Q: The target is an HTH gntR-type domain-containing protein from Bacillota.

Target: MIQVDVRSRVPIYEQIINSIKQMSISGVLLPNEKLPSVRELAKDMTINPNTIQKAYQELERQGIIYIKRGQGTFINPDIKAKNKEEKMANLKEIISNIVVESIYLGISKEELIEIIKNIYEKNQVQ

Starting minibinder: YDDEDDDEDDDDDYNWSNNQIALAIARWFLRRASAGSGPDSPRRRQELLQYIEMVERRQRRRQ

Folding the sequences together gives this model.
């Protein structure tokens, strides 16, 4: 990917969310596996625990993780089945913004579809 | 004041990246896999090591 580094302005809590999602898709994170606690991850990364807590709270809201009281934080086995309707609504909003920007740039519907196809092929685990 | 969260310099650590976060988490899992038996077979341990190596190569290229 020839992605320029301008995107490094993403807040750390959002980077944590994205990293955990990508690791789950790749199969590195298994269903029902225990994640590091907020405290453990903050220590390993040397960052403020509040930042990790914020990321974990959002992951739980999205249904990607769940919390067992007194036992820790775990990968939700039903990620794709749970919250699909909410995730689709959020995805539609993001796609709407992409379409608006594409129209502004003069990108046709057919060109945008081709770009999406190429992205799917690139992100398919070969 | 009404802001209890302390919006101090927590978000100014933008020098972290998804690669660094993935390494921290993957190494945490590797330590657990090394400490005991269970469903984390030698194959999964090897997959974790390969993932870490891939991410480290990507990070090194950006240097």
């Amino acid at each position: 990917m020839i992605q320029v580094d301008v995107r490094s302005r993403v807040p750390i809590y959002e980077q944590i969310i994205n990293s955990i999602k990508q690791m789950s898709i790749s199969g590195v994170l298994l269903p029902n596996e225990k994640l590091p606690s907020v405290r453990e991850l903050a220590k390993d990364m040397t960052i403020n625990p509040n930042t990790i807590q914020k990321a974990y709270q959002e992951l739980e809201r999205q249904g990607i993780i769940y919390i067992k009281r007194g036992q820790g934080t775990f990968i939700n086995p039903d990620i794709k089945a749970k919250n699909k309707e909410e995730k689709m609504a959020n995805l539609k909003e993001i796609i709407s913004n992409i379409v608006v920007e594409s129209i502004y740039l003069g990108i046709s519907k057919e060109e945008l579809i081709e770009i999406i196809k190429n992205i799917y092929e690139k992100n398919q685990v070969q | 004041y009404d802001d209890e969260d302390d919006d101090e310099d927590d978000d100014d650590d933008y020098n972290w990246s998804n690669n660094q976060i993935a390494l921290a988490i993957a190494r945490w899992f590797l330590r657990r896999a090394s400490a005991g038996s269970g469903p984390d077979s030698p194959r999964r341990r090897q997959e974790l090591l390969q993932y870490i190596e891939m991410v480290e190569r990507r990070q090194r290229r950006r240097q």

A: All structures and binding outcomes here are predictions from modeled interfaces, not measurements.

Q: The first design changes the binder's aspartate 13 to glutamate, asparagine 18 to serine and tyrosine 51 to histidine. Asp13 grazes target Ile12, Asn18's backbone hydrogen-bonds to target Ser19, and Tyr51 rests against target Met23 and Val28. What happens?

A: It ranks lower, so the start remains the incumbent. No reliable pose emerges to explain why.

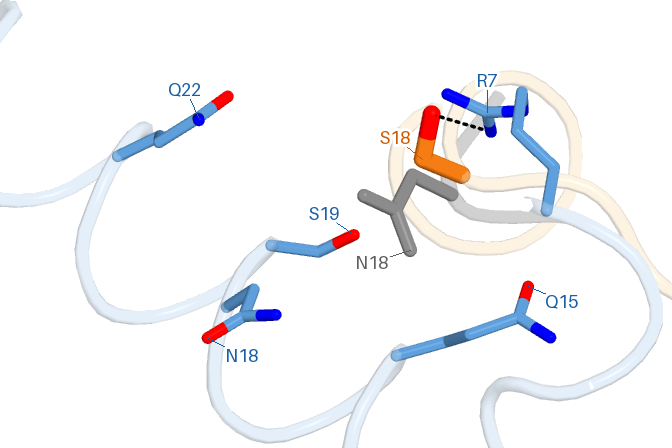
Asparagine 18 to serine near target Gln15, Ser19 and Gln22, with the old side chain gray, the new orange and target residues blue. Only one of the repeated predictions is pictured each time, with dashes for its possible hydrogen bonds; a bond that most other predictions lack is treated as absent in the text.

Q: What about serine 17 to asparagine and alanine 22 to lysine? Their backbones hydrogen-bond to target Gln15 and Ser19, respectively.

A: The pair is predicted to strengthen binding and is kept. Asn17 retains its bond, while Lys22 lies along target Ser19, Gln22 and Met23, hydrogen-bonding to Gln22. That longer reach may help.

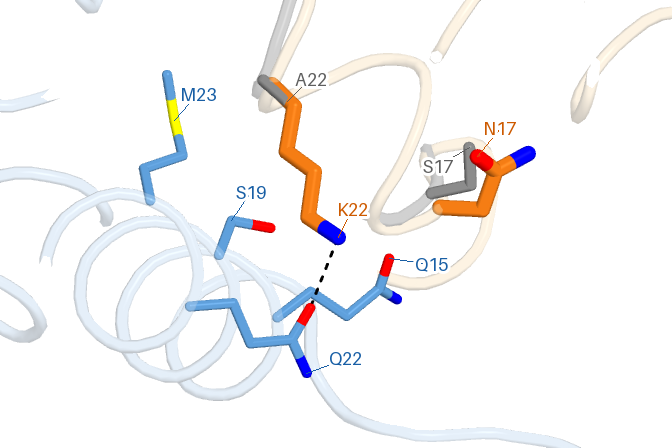
Alanine 22 to lysine and serine 17 to asparagine, with target Gln15, Ser19 and Gln22.

Q: Next come aspartate 6 to proline, aspartate 13 to alanine and phenylalanine 29 to glutamine. Asp6 has no steady partner, Asp13 meets target Ile12, and Phe29 covers target Leu29 and Glu33 through Pro36.

A: This ranks higher and becomes the incumbent. In a shifted pose, Ala13 meets target Asp5 and Gln29 hydrogen-bonds to target Lys34's backbone. An amide may suit that partly polar patch, though no mutation is isolated.

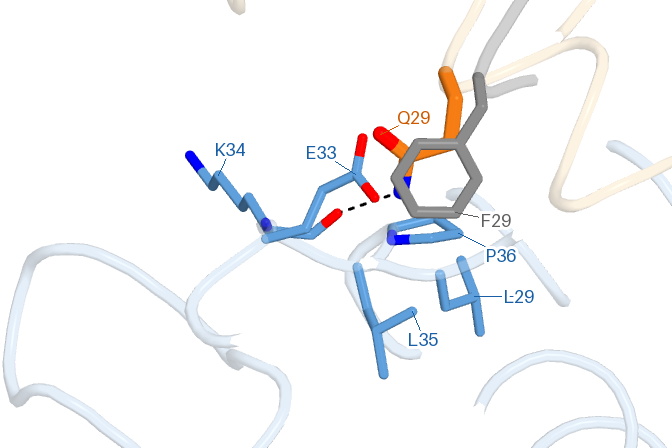
Phenylalanine 29 to glutamine, with target Leu29, Glu33 and Lys34.

Q: And aspartate 10 to alanine, aspartate 11 to leucine, asparagine 18 to serine and proline 42 to glutamate? Only Asn18 has a steady partner, target Ser19.

A: Together they are predicted to boost binding, and all carry forward. Ser18 loses the hydrogen bond, but Ala10 contacts target Arg9 and binder Asn17 bonds to target Asp5's backbone, perhaps outweighing that loss.

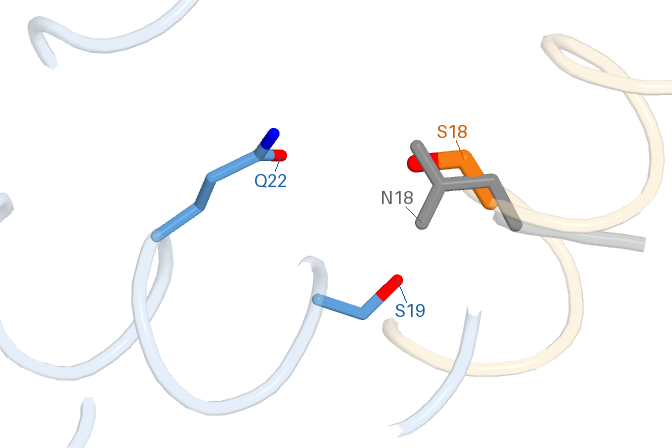
Asparagine 18 to serine, with target Ser19 and Gln22.

Q: How about tyrosine 1 to asparagine, aspartate 9 to glutamine and arginine 62 to leucine? Only Asp9 brushes the target, at Arg7.

A: The design ranks better and takes over. Its contacts are essentially unchanged and do not explain the gain.

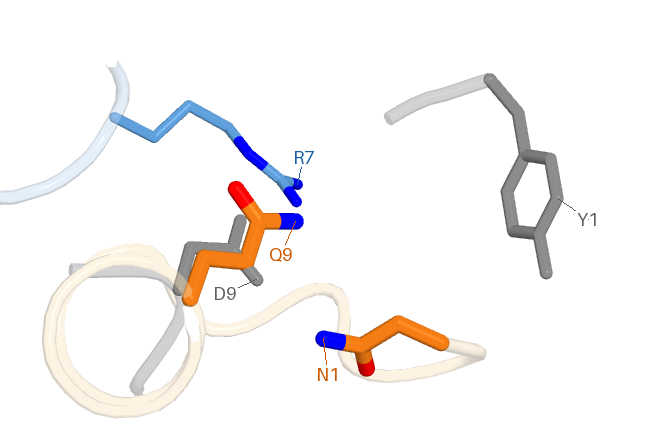
Aspartate 9 to glutamine and tyrosine 1 to asparagine, with target Arg7.

Q: Now alanine 13 to phenylalanine, serine 18 to glycine and tyrosine 51 to tryptophan? Ala13 touches target Asp5, Arg7 and Ser8, Ser18 now hydrogen-bonds to target Ser19, and Tyr51 contacts target Met23 and Val28.

A: These are predicted to weaken binding and are dropped. Trp51 keeps both partners, but the pose shifts, Phe13 disengages and Gly18 loses the bond. Phenylalanine may be too bulky there.

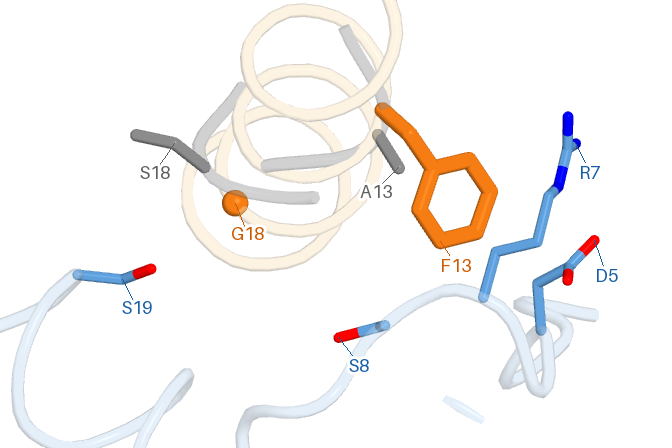
Alanine 13 to phenylalanine and serine 18 to glycine near target Asp5, Arg7 and Ser19, with the old binder overlaid on the new pose.

Q: What of alanine 13 to threonine, asparagine 17 to serine and glutamine 29 to glutamate? Ala13 has those same partners, while Asn17 and Gln29 bond to the target backbone at Asp5 and Lys34.

A: The rank is about the same, so the incumbent stays. Both backbone bonds disappear, Thr13 only skims target Arg9, and Glu29 approaches the like-charged target Glu33. Why this costs so little is unclear.

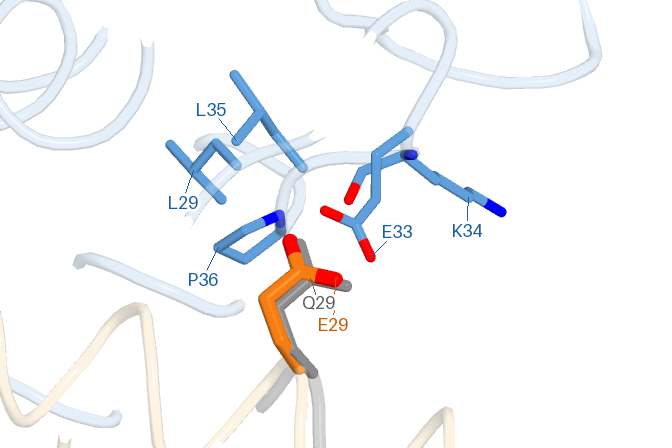
Glutamine 29 to glutamate, with target Leu29, Glu33 and Lys34.

Q: And alanine 10 to arginine with tyrosine 51 to leucine? Ala10 touches target Arg9, and Tyr51 spans target Met23 and Val28.

A: The pair ranks worse and is discarded. Arg10 puts positive charge beside target Arg9, which loses its salt bridge to binder Asp7, and Leu51 no longer reaches target Met23. Either could hurt.

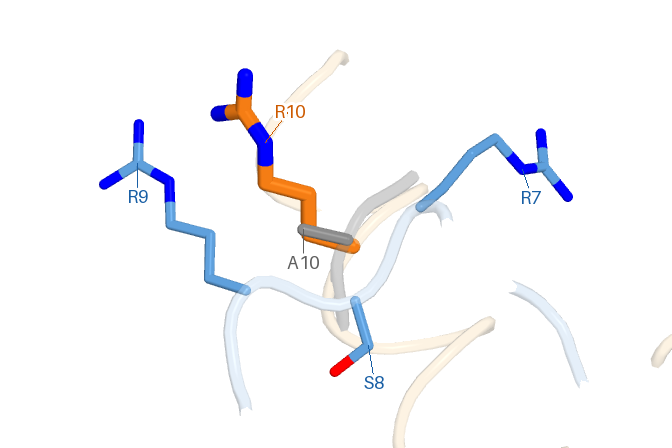
Alanine 10 to arginine, with target Arg7, Ser8 and Arg9.

Q: What about leucine 49 to arginine and glutamate 53 to alanine, where neither original steadily touches the target?

A: Predicted binding holds level, and the incumbent remains. The replacements also lack partners, which probably explains it.

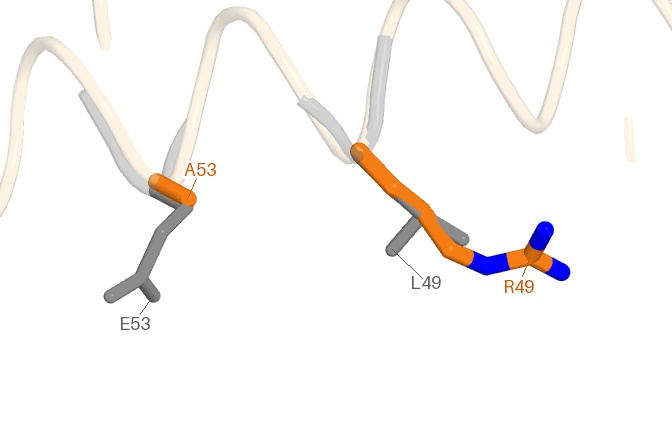
Leucine 49 to arginine and glutamate 53 to alanine, with no target residue close enough to draw.

Q: Next are alanine 10 to tyrosine, isoleucine 21 to leucine, alanine 24 to tyrosine and isoleucine 25 to tryptophan. Ala10 meets target Arg9; the others cover a largely hydrophobic target patch including Ile16, Ile20, Met23, Leu41 and Met45.

A: This ranks far lower and is dropped. Tyr24 and Trp25 make extensive contacts, but Leu21 loses target Ile16 and Met45, and Tyr10 leaves target Arg9. The large rings may disrupt a close fit.

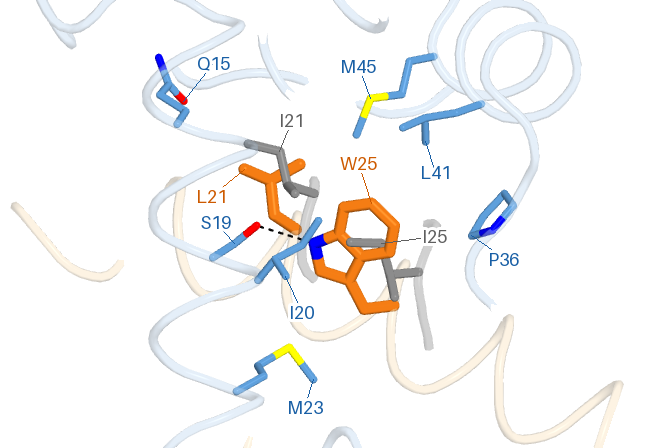
Isoleucine 25 to tryptophan and isoleucine 21 to leucine, with target Ile20, Met23, Leu41 and Met45.

Q: How do aspartate 5 to glutamate, arginine 32 to glutamine and glutamate 56 to arginine fare? Only Arg32 contacts the target, at the like-charged Lys34.

A: They roughly tie with the incumbent and are not kept. Gln32 loses that contact, so reduced repulsion may offset lost packing.

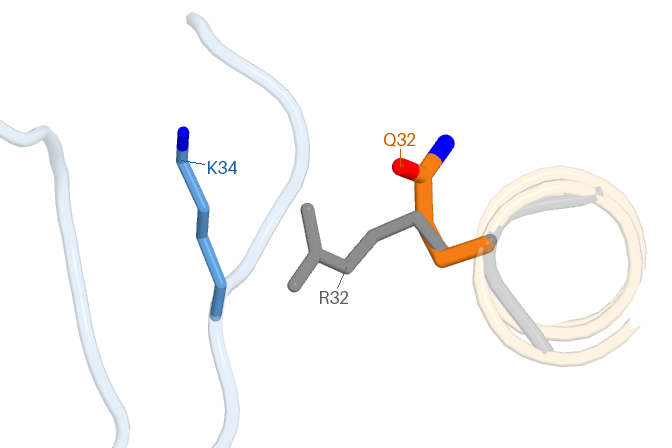
Arginine 32 to glutamine, with target Lys34.

Q: And tryptophan 28 to arginine with glutamine 29 to leucine? Trp28 lies against target Lys34 through Pro36 and Glu40; Gln29 touches target Leu29 and Glu33 and bonds to Lys34.

A: The rank hardly moves, leaving the incumbent in place. Leu29 of the binder keeps only target Glu33, but Arg28 forms salt bridges with target Glu40 and Asp44, possibly compensating.

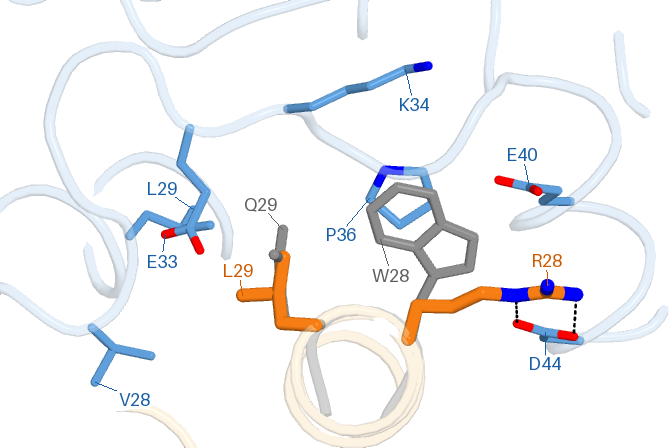
Tryptophan 28 to arginine and glutamine 29 to leucine, with target Glu33, Glu40 and Asp44.

Q: What if alanine 10 to glutamate accompanies glutamine 29 to leucine? Ala10 still meets target Arg9, and Gln29 has the same partners.

A: Binding is predicted to stay similar, and neither is retained. Glu10 gains a salt bridge with target Arg9 as binder Asp7 loses one, perhaps an even trade. The leucine again touches only target Glu33.

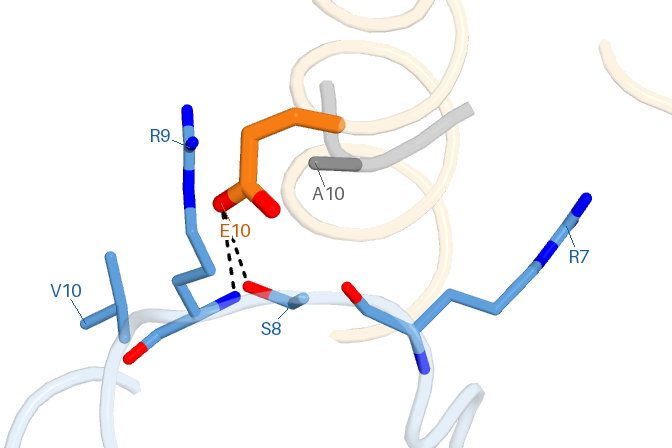
Alanine 10 to glutamate, with target Ser8 and Arg9.

Q: Then alanine 10 to isoleucine and lysine 22 to alanine? Ala10 contacts target Arg9, and Lys22 reaches target Ser19, Gln22 and Met23.

A: The pair is predicted to diminish binding and is set aside. Ile10 keeps its partner, while Ala22 retains only target Met23. Losing lysine's packing and hydrogen bond seems the likelier cause.

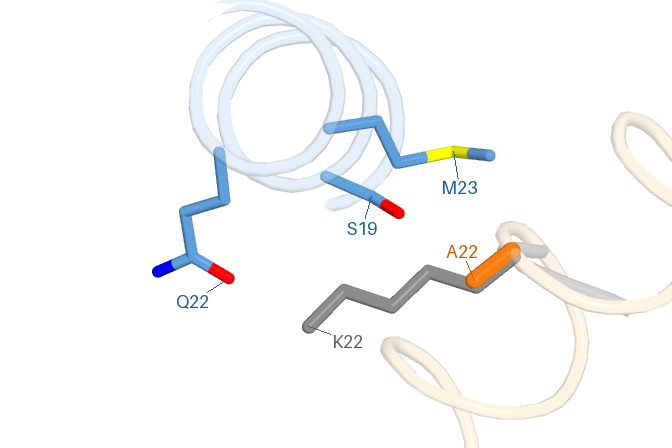
Lysine 22 to alanine, with target Ser19, Gln22 and Met23.

Q: What about alanine 10 to aspartate, arginine 27 to lysine and glutamine 29 to leucine? Arg27 has no steady partner, Ala10 meets target Arg9, and Gln29 bonds to target Lys34.

A: It ranks about level, so the incumbent stands. Asp10 only grazes target Arg7 through Arg9, Lys27 stays free, and the leucine loses the bond. These positions appear tolerant of such changes.

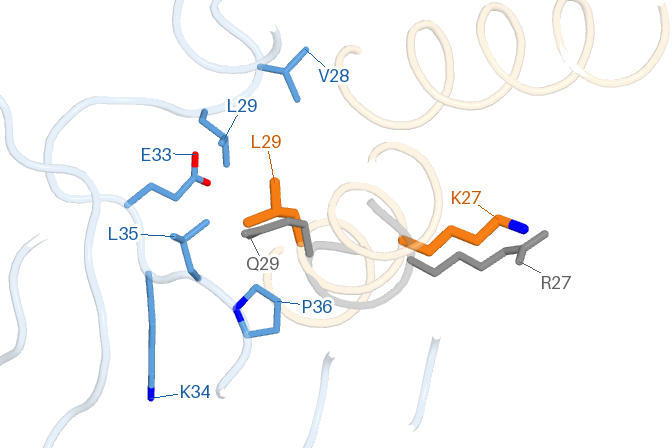
Glutamine 29 to leucine and arginine 27 to lysine, with target Leu29, Glu33 and Lys34.

Q: And aspartate 12 to arginine with glutamate 47 to phenylalanine? Neither acid has a lasting target contact.

A: This design ranks higher and becomes the incumbent. Phe47 settles against target Val28, a hydrophobic contact that may outweigh placing Arg12 near the positive target Arg7.

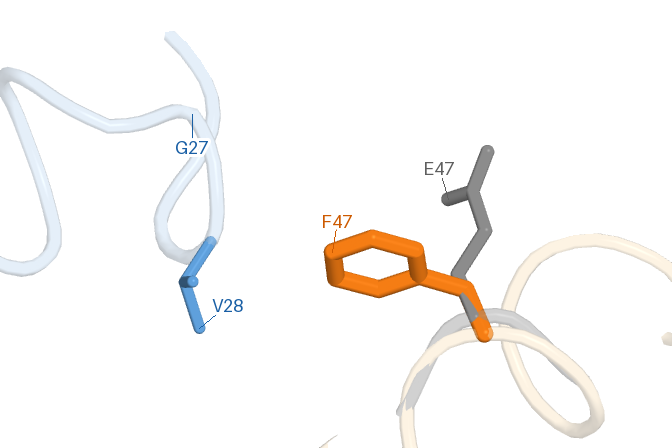
Glutamate 47 to phenylalanine, with target Gly27 and Val28.

Q: How about arginine 12 to alanine, lysine 22 to arginine and arginine 44 to leucine? Arg12 neighbors target Arg7, and Lys22 contacts target Ser19, Gln22 and Met23. Arg44 touches target Leu30, bonds to target Val28's backbone and pairs with target Glu33.

A: Predicted binding weakens, and the incumbent stays. Ala12 has no partner, Arg22 keeps only target Met23, and Leu44 merely brushes target Glu33. The lost polar bonds probably outweigh any relief from repulsion.

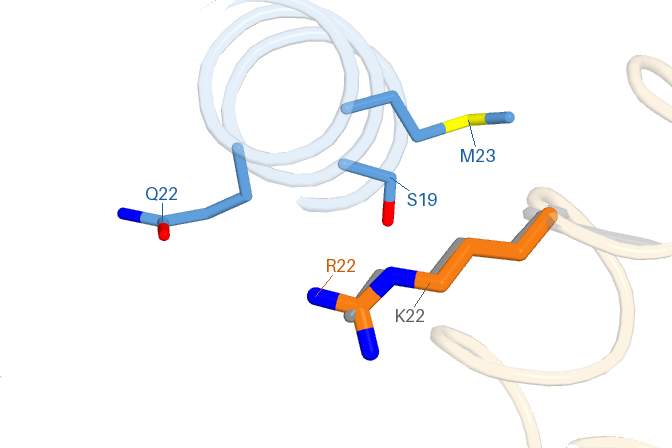
Lysine 22 to arginine, with target Ser19, Gln22 and Met23.

Q: Which design is best overall?

A: The incumbent that gains Arg12 and Phe47, which ranks far higher than the start: NDDEDPDEQALRAYNWNSNQIKLAIARWQLRRASAGSGPDSERRRQFLLQYIEMVERRQRRLQ

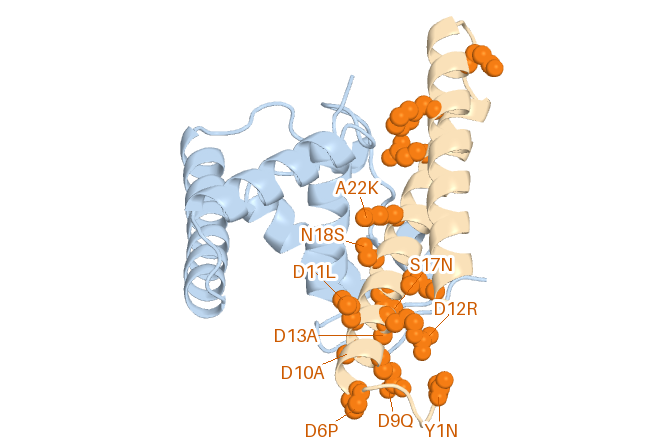
The final complex, with the target pale blue, the binder pale orange and side chains differing from the start as orange spheres.

Q: What does this target want from a binder?

A: The predictions favor compact hydrophobic side chains, binder Ile21, Ala24 and Ile25, on the target's nonpolar patch, with aromatic Phe47 and Tyr51 against target Val28. Around that core, they favor long polar contacts: Lys22 to target Gln22, and Arg44 to target Glu33. Along the target loop from Asp5 to Arg9, they favor a small binder Ala13 and an acidic partner for that arginine. Binder positions 17, 28, 29 and 32 look more forgiving.

The predictions disfavor bulky rings at binder positions 13, 24 and 25, positive charge at 10, and replacing Lys22, Arg44 or Tyr51. Because the mutations come in groups, each individual preference remains an inference.